# A Nanobody on a Hemin Receptor: Fifteen Positions of ThoughtThe surface covered here is mostly helical and largely nonpolar. Leucines, valines, alanines and methionines form its greasy ground, with a few acidic side chains and exposed backbone at the edges. It belongs to a hemin receptor from Burkholderiales, and the binder is a nanobody of 119 residues, numbered sequentially along the chain. Structures and binding effects alike are computed, not measured; they are plausible, but remain predictions.

Target sequence: MDQQTITLVQDSWAKVIPIAPAAGALFYANLFEADPSLKALFKGDMTQQASKLMQMINAAVAKLDDLDSLVPVLQQLGQRHSTYGVQPAHYDTVGAALLKTIEQGLGPAFTPATKEAWASVYGLIASVMMAETNAKA

Starting binder sequence: QVQLAETGGGLVQPGGARTLSCAASESVSFLSALGWYRQAPGKPRELVAEIIVTGRKTYGDSLKGRFTISRDNAANTVNLQMNNLAPEDTALYYCNAKRRLVGLIREYWGQGTQVTVSS

Backbone model:
């Protein structure tokens, strides 16, 4: 689970990096298809937002081996999202859109094991971020 | 699949202390929550203590100050220190773990360890 999960995520993400701009655009298309009301939470240039999202995911994936350094960063990010009105259900919708984006980017390389690995890593990230949301509520 | 194994139960005199330990088959660092629940005969299962991934702890209302949960990531355990035990603390104590995924939470339970506080 632990090291195998990290390896599956890091290896599959390495295949997405070369198409990161397209993956970012695809993510927002998938997200807004799933829930159009989420557009209200994303103000500004969507190309710039997609680039920032891909850079953040890349940084987080690179630090999966060092959760001690990752958890504080995720806690700060969660605090910011709670001030924007982000709810726990939003993290599930975002997670589903991310998994769909990675599936579309990887095609046959998106095995059931890789899907479960991404779901587990995202679930941990969301749990850390939601802990700050629940604490503020 | 996370497997949980509780140890530390047994017979305790009133006012006594006991530490329960729960060993996990996988790293506890990736679990969103770890905790202890208890069930006395004829009663619903109730939360005793929970520690989430950030280290925040929550305790059941009736346990104020007597019980302390801790997590040891290196040993892959979650522990419950119980002090000043009373007969009403007699119960089967269950280790619990939660893993958040996308759109669901997987929950895991141990087999339970009996704590009996006899007068």
């Amino acid at each position: 689970m632990d090291q195998q999960t990290i390896t599956l995520v890091q290896d599959s993400w390495a295949k997405v990096i070369p198409i990161a701009p397209a993956a970012g655009a695809l993510f927002y298309a998938n997200l807004f298809e799933a829930d159009p009301s989420l557009k209200a939470l994303f103000k500004g240039d969507m190309t710039q937002q997609a680039s920032k999202l891909m850079q953040m995911i890349n940084a987080a994936v690179a630090k999966l081996d060092d959760l001690d350094s990752l958890v504080p960063v995720l806690q700060q990010l969660g605090q910011r999202h709670s001030t924007y009105g982000v709810q726990p259900a939003h993290y599930d919708t975002v997670g589903a859109a991310l998994l769909k984006t990675i599936e579309q980017g990887l095609g046959p390389a998106f095995t059931p094991a890789t899907k479960e690995a991404w779901a587990s890593v995202y679930g941990l990230i969301a749990s850390v971020m939601m802990a700050e949301t629940n604490a503020k509520a | 699949q996370v497997q949980l194994a509780e140890t530390g139960g047994g017979l305790v005199q009133p006012g006594g202390a006991r530490t329960l330990s729960c060993a996990a088959s996988e790293s506890v660092s990736f679990l969103s929550a770890l905790g202890w629940y208890r069930q006395a005969p004829g009663k619903p299962r109730e939360l005793v203590a929970e520690i989430i991934v950030t280290g925040r702890k929550t305790y059941g209302d009736s346990l104020k100050g007597r019980f302390t949960i801790s997590r040891d990531n290196a040993a892959n355990t979650v522990n419950l220190q119980m002090n000043n035990l009373a007969p009403e603390d007699t119960a089967l104590y269950y280790c619990n773990a939660k893993r958040r995924l996308v759109g669901l939470i997987r929950e895991y339970w141990g087999q339970g360890t009996q704590v009996t506080v006899s007068s």

In the starting model, the binder's first loop (CDR1) places Phe30 against target Ile6, Leu67 and Leu124. The second (CDR2) lies near Val128 and Ala131. The third (CDR3) runs from Arg99, by target Met1, to Arg106, which pairs with target Glu116. Each step below starts from the baseline, the best design so far.

## Step 1: Arg56 to Ala, Gly103 to Tyr

What is the predicted binding outcome of Arg56 to Ala together with Gly103 to Tyr? In CDR2, Arg56 hydrogen-bonds to the backbone of target Ala131. In CDR3, the backbone of Gly103 hydrogen-bonds to target Asp92.

A reduction, and the baseline stays. The model finds no dependable placement for the variant, so its new contacts can't be read. One possible reason is bulk: tyrosine puts a large ring where glycine has no side chain. The pair doesn't show which substitution matters more.

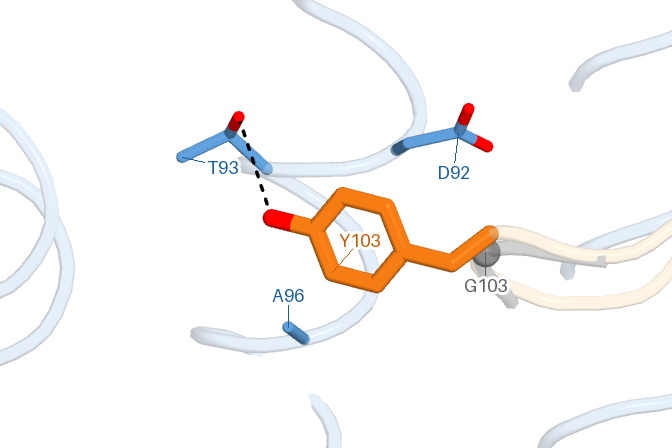
Close-up of binder Gly103 to Tyr near target Asp92, Thr93 and Ala96, with the old side chain gray, the new one orange and the target's residues blue. These views use one predicted model apiece and draw its polar contacts as dashes; the description keeps to bonds found in a majority of the models.

## Step 2: Arg100 to Ser, Gly103 to Arg

Which direction does predicted binding move with Arg100 to Ser and Gly103 to Arg? Arg100 lies against target Gly123 and Met130, while Gly103 still offers its backbone to Asp92.

Downward, by a large margin, so the baseline is kept. Again the modelled complex doesn't settle. Serine is too short to replace arginine's reach, and arginine is bulky where glycine was; either could contribute.

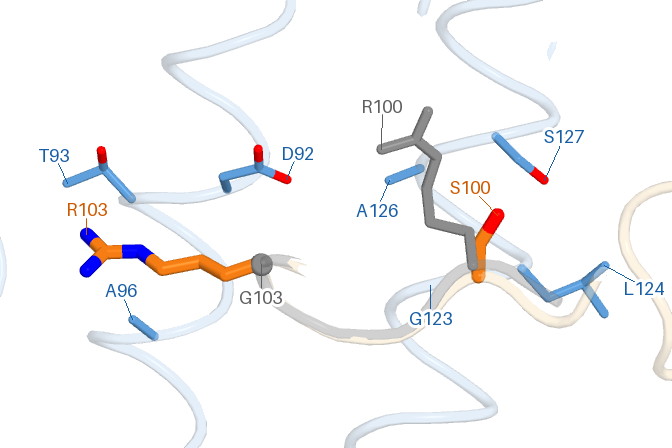
Close-up of binder Arg100 to Ser and Gly103 to Arg near target Asp92, Gly123, Leu124 and Ser127.

## Step 3: Val53 to Gly, Thr54 to Trp

If Val53 to Gly and Thr54 to Trp went into the binder, would the complex be more or less stable? Val53 nestles against target Leu124, Ser127 and Val128; its CDR2 neighbor Thr54 touches Gln75 and Val128.

Less stable, the prediction says, and much so. The baseline stands. No reliable pose emerges to show new contacts. Glycine gives up valine's nonpolar side chain, and tryptophan may be too large for its neighbor's place, but the two effects can't be separated.

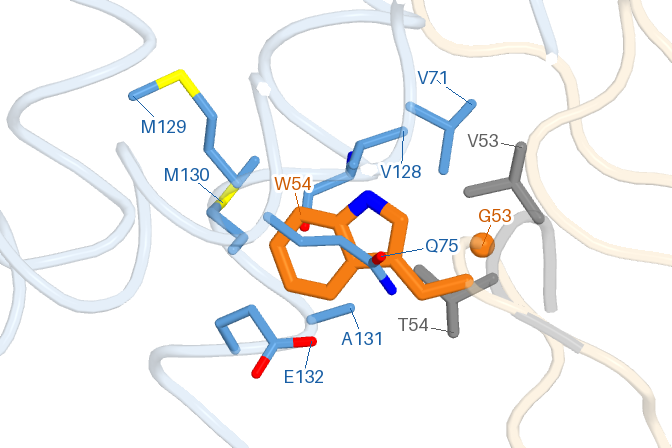
Binder Val53 to Gly and Thr54 to Trp, with the variant laid onto the earlier design's pose, near target Val71, Gln75, Val128 and Ala131.

## Step 4: Phe30 to Tyr, Leu101 to Met

True or false: compared with the baseline, Phe30 to Tyr with Leu101 to Met changes predicted binding very little? Phe30 covers target Ile6, Leu67 and Leu124 from CDR1. Leu101, in CDR3, rests on Ala119 and Ser120.

False; binding is predicted to improve greatly, and this design becomes the baseline. Tyr30 keeps all three of phenylalanine's contacts, adds Met1, and hydrogen-bonds to the backbone of Leu64. Met101 keeps its predecessor's contacts, while Val53 loses Leu124. Tyrosine's mix of aromatic ring and polar hydroxyl plausibly helps, though methionine's share is unknown.

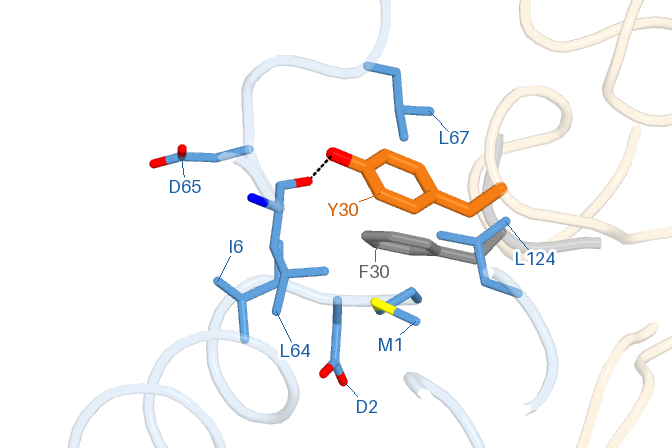
Close-up of binder Phe30 to Tyr near target Met1, Ile6, Leu64, Leu67 and Leu124.

## Step 5: Glu26 to Phe, Arg106 to Lys

What is the predicted outcome of Glu26 to Phe with Arg106 to Lys? Glu26, in CDR1, only grazes target Met1. Arg106, in CDR3, forms a salt bridge with Glu116.

A reduction; the baseline is unchanged. Lys106 preserves the salt bridge, as its positive charge allows, but Phe26 holds no steady contact with the target. The contacts don't settle which substitution is responsible.

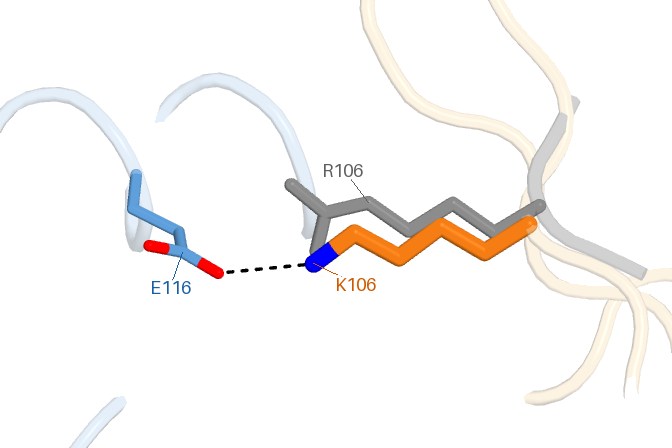
Close-up of binder Arg106 to Lys near target Glu116.

## Step 6: Tyr30 to His

Which direction does predicted binding move with Tyr30 to His? The tyrosine touches target Met1, Ile6, Leu67 and Leu124 and hydrogen-bonds to the backbone of Leu64.

Downward, so Tyr30 remains in the baseline. His30 keeps Met1 and Leu67 but loses Ile6 and Leu124, and its hydrogen bond now goes to the backbone of Met1. The smaller, more polar ring probably covers this nonpolar patch less well.

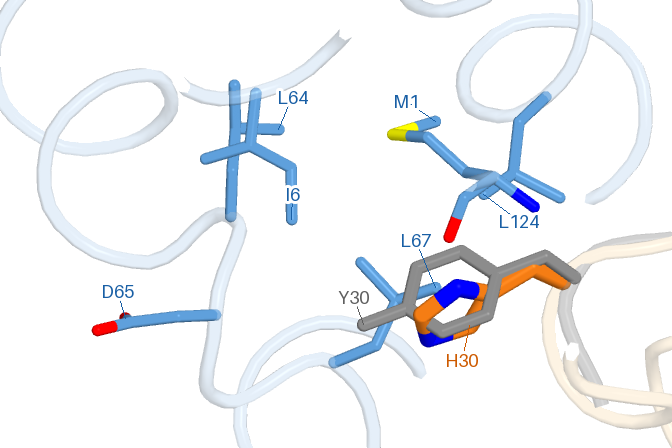
Close-up of binder Tyr30 to His near target Met1, Ile6, Leu64, Leu67 and Leu124.

## Step 7: Tyr30 to Arg

If Tyr30 to Arg went into the binder, would the complex be more or less stable? The tyrosine being replaced has the same nonpolar neighbors and the same bond to Leu64.

Less stable, by prediction, and the baseline holds. Arg30 retains only Met1. A charged, non-aromatic side chain is likely a poor substitute among Ile6, Leu67 and Leu124.

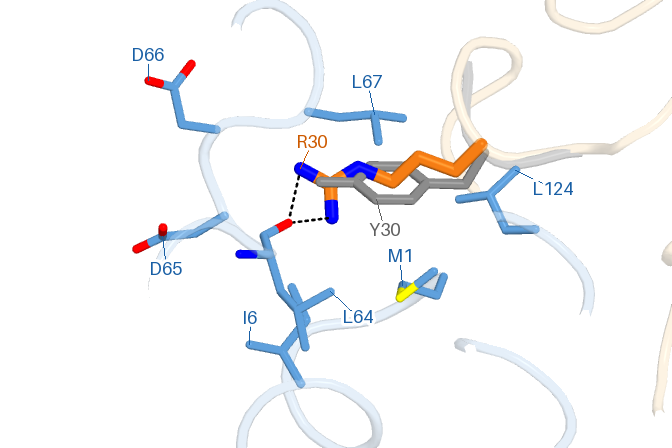
Close-up of binder Tyr30 to Arg near target Met1, Ile6, Leu64, Leu67 and Leu124.

## Step 8: Ser29 to Val, Val102 to Tyr

True or false: Ser29 to Val with Val102 to Tyr barely changes predicted binding relative to the baseline? Ser29 only brushes target Leu67. Val102 sits in CDR3 among Gly95, Ala96, Leu99, Ala119 and Tyr122.

False; binding is predicted to deteriorate sharply, and the baseline stays. Yet contacts are gained: Val29 meets Leu67, Tyr102 adds Asp92 and a backbone hydrogen bond with Ala119, and Arg100 reaches Ser127. Gly103, however, loses its backbone bond to Asp92. Tyrosine's extra size may disturb the loop, but the pair leaves this open.

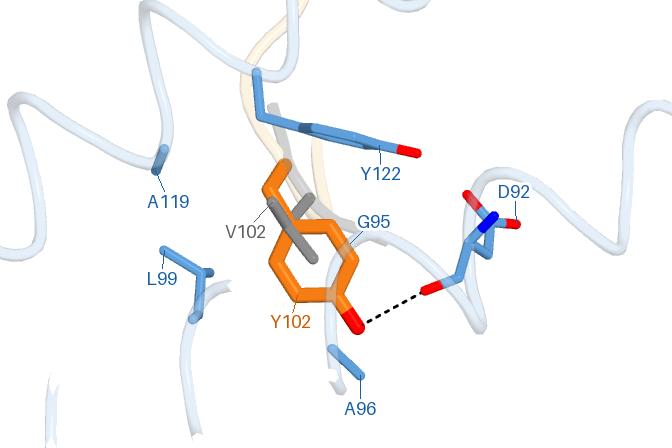
Close-up of binder Val102 to Tyr near target Asp92, Gly95, Ala96, Leu99, Ala119 and Tyr122.

## Step 9: Arg106 to Ala

What is the predicted outcome of Arg106 to Ala, tested alone? The arginine holds the salt bridge with target Glu116.

A large reduction; the baseline keeps Arg106. Ala106 has no steady contact with the target. With no charge to offer, it leaves Glu116 unpaired, which is the likely cause.

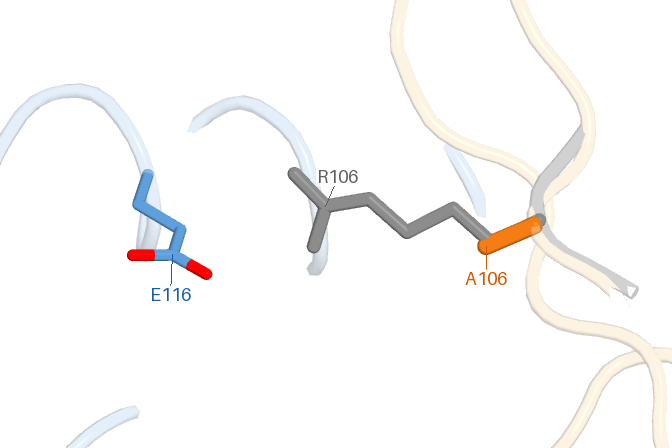
Close-up of binder Arg106 to Ala near target Glu116.

## Step 10: Met101 to Phe, Val102 to Asn

Which direction does predicted binding move with Met101 to Phe and Val102 to Asn? Met101 rests on target Ala119 and Ser120, and Val102 fills its largely nonpolar surroundings next door.

Downward, and far, so the baseline is retained. The model gives no trustworthy pose. Polar asparagine seems ill suited to valine's setting, though phenylalanine may also contribute.

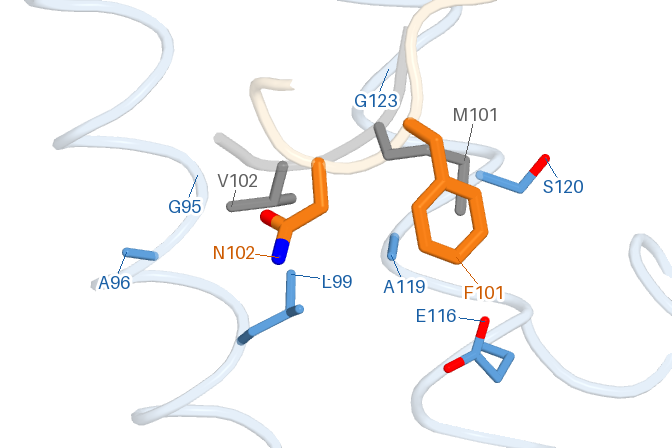
Close-up of binder Met101 to Phe and Val102 to Asn near target Gly95, Ala96, Leu99, Ala119 and Ser120.

## Step 11: Ser29 to Gly

If Ser29 to Gly went into the binder, would the complex be more or less stable? The serine merely grazes target Leu67.

More stable, according to the prediction, and the variant becomes the baseline. Gly29 grazes Leu67 just as serine did, so the contacts don't explain the gain.

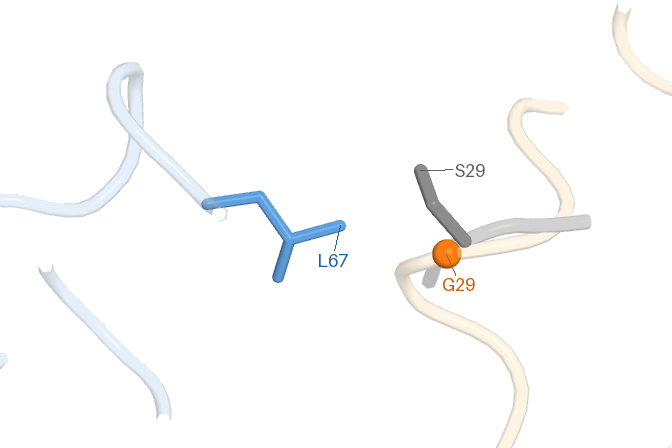
Close-up of binder Ser29 to Gly near target Leu67.

## Step 12: Tyr30 to Met

True or false: Tyr30 to Met changes predicted binding very little against the baseline? Tyr30 now touches target Met1, Leu67 and Leu124, and still bonds to the backbone of Leu64.

False; binding is predicted to deteriorate greatly, and the baseline keeps its tyrosine. Met30 retains all three nonpolar contacts but not the hydrogen bond. Methionine has no hydroxyl, so that lost bond is the likeliest reason.

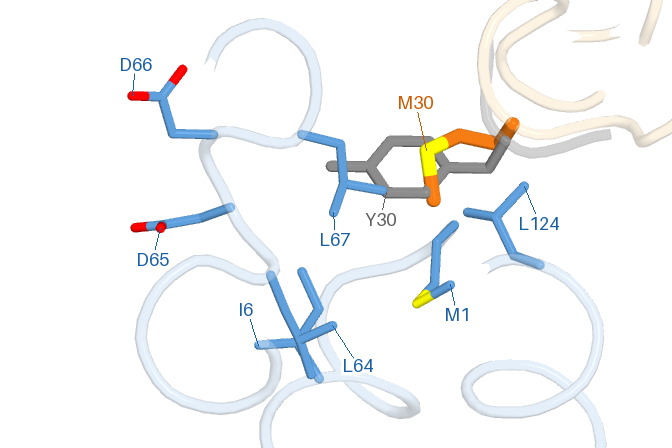
Close-up of binder Tyr30 to Met near target Met1, Leu64, Leu67 and Leu124.

## Step 13: Leu31 to Phe, Thr54 to Val

What is the predicted outcome of Leu31 to Phe with Thr54 to Val? Leu31, in CDR1, has no steady contact with the target. Thr54, in CDR2, touches Gln75 and Val128.

An improvement, and a new baseline. Phe31 still makes no steady contact, while Val54 keeps both of threonine's and adds Ala131. Arg56 loses its bond to the backbone of Ala131. Nonpolar valine suits Val128 and Ala131, which may help, but Phe31's share is unresolved.

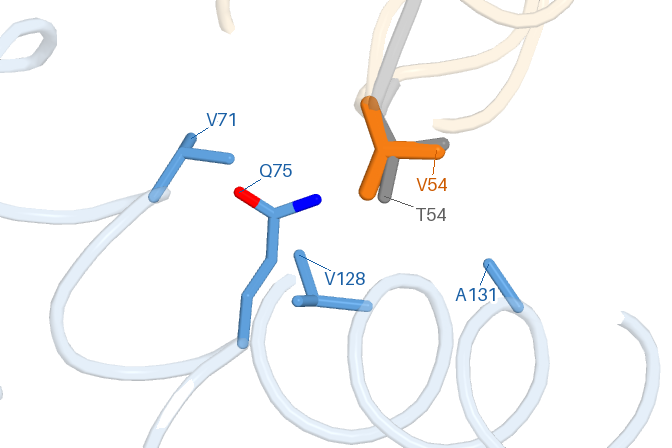
Close-up of binder Thr54 to Val near target Val71, Gln75, Val128 and Ala131.

## Step 14: Val54 to Asn, Arg100 to Thr

Which direction does predicted binding move with Val54 to Asn and Arg100 to Thr? Val54 covers target Gln75, Val128 and Ala131; Arg100 covers Gly123 and Met130.

Downward, by a wide margin; the baseline stays. Asn54 hydrogen-bonds to Glu132 and the backbone of Ala131, but loses Gln75 and Val128. Thr100 loses Met130. Elsewhere Tyr30 gains Leu124, while Ser32's hydrogen bond to Ser127, Val53's contact with Ser127 and Val102's with Ala96 disappear. The new polar bonds apparently don't repay the lost packing.

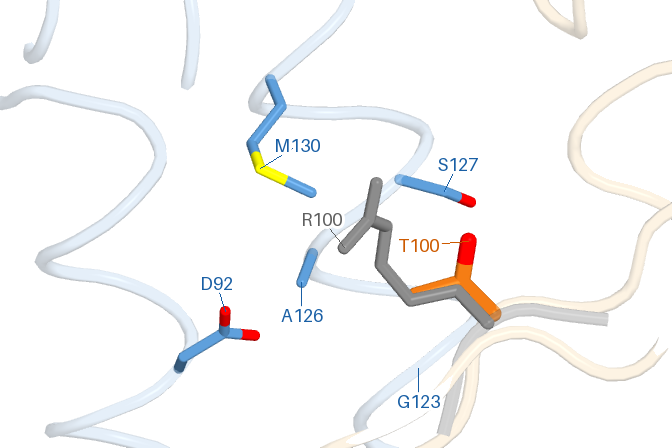
Close-up of binder Arg100 to Thr near target Asp92, Gly123, Ser127 and Met130.

## Step 15: Gly29 to Leu, Arg100 to Tyr

If Gly29 to Leu and Arg100 to Tyr went into the binder, would the complex be more or less stable? Gly29 grazes target Leu67, and Arg100 lies on Gly123 and Met130.

Much less stable, by prediction, so the baseline is unchanged. Leu29 now packs against Leu67. Tyr100 keeps both arginine contacts and hydrogen-bonds to Asp92, but Gly103's backbone bond to Asp92 is lost. That loss may matter, though the contacts don't fully account for so large a drop.

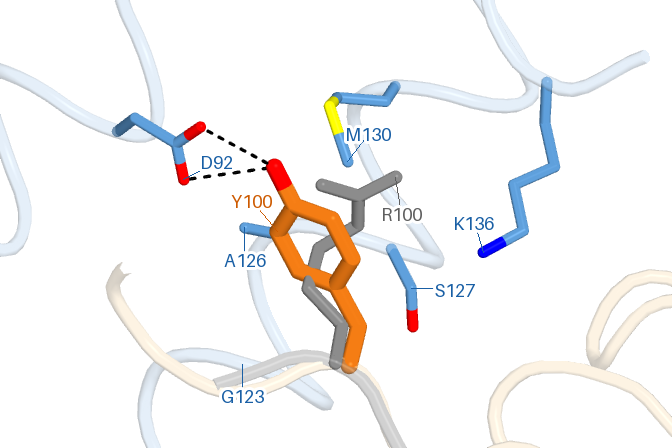
Close-up of binder Arg100 to Tyr near target Asp92, Gly123, Ser127 and Met130.

## What this target wants from a binder

The overall best is the design from step 13, carrying Gly29, Tyr30, Phe31, Val54 and Met101. It is predicted to bind far better than the start.

Final binder sequence: QVQLAETGGGLVQPGGARTLSCAASESVGYFSALGWYRQAPGKPRELVAEIIVVGRKTYGDSLKGRFTISRDNAANTVNLQMNNLAPEDTALYYCNAKRRMVGLIREYWGQGTQVTVSS

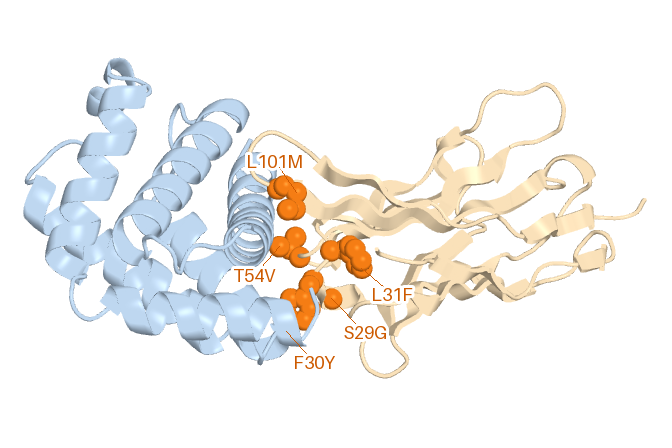
The whole final complex, with the target pale blue, the binder pale orange and the side chains that differ from the start shown as orange spheres.

The predictions favor an aromatic side chain with a hydroxyl at position 30, able to cover target Met1 and Leu67 while bonding to the backbone of Leu64. Histidine, arginine and methionine each fare worse there alone. They also favor arginine at 106, facing Glu116: alanine is much worse, and lysine's poorer result came with a second substitution.

The remaining lessons are less certain. Small nonpolar valines look suitable at 53, 54 and 102, and the larger or more polar replacements at 54 and 102 all fell in pairs. Arg100 and Gly103 also appear worth keeping, since every pair that altered either one lost ground. Glycine at 29 is favored over serine, for reasons the contacts don't show. Met101 belongs to the best design, but its own effect was never isolated.

What to avoid, on these predictions, is removing the charge opposite Glu116, placing polar groups against the nonpolar helices, or adding bulk where Gly103 meets Asp92. A new contact is not enough if it costs an established one.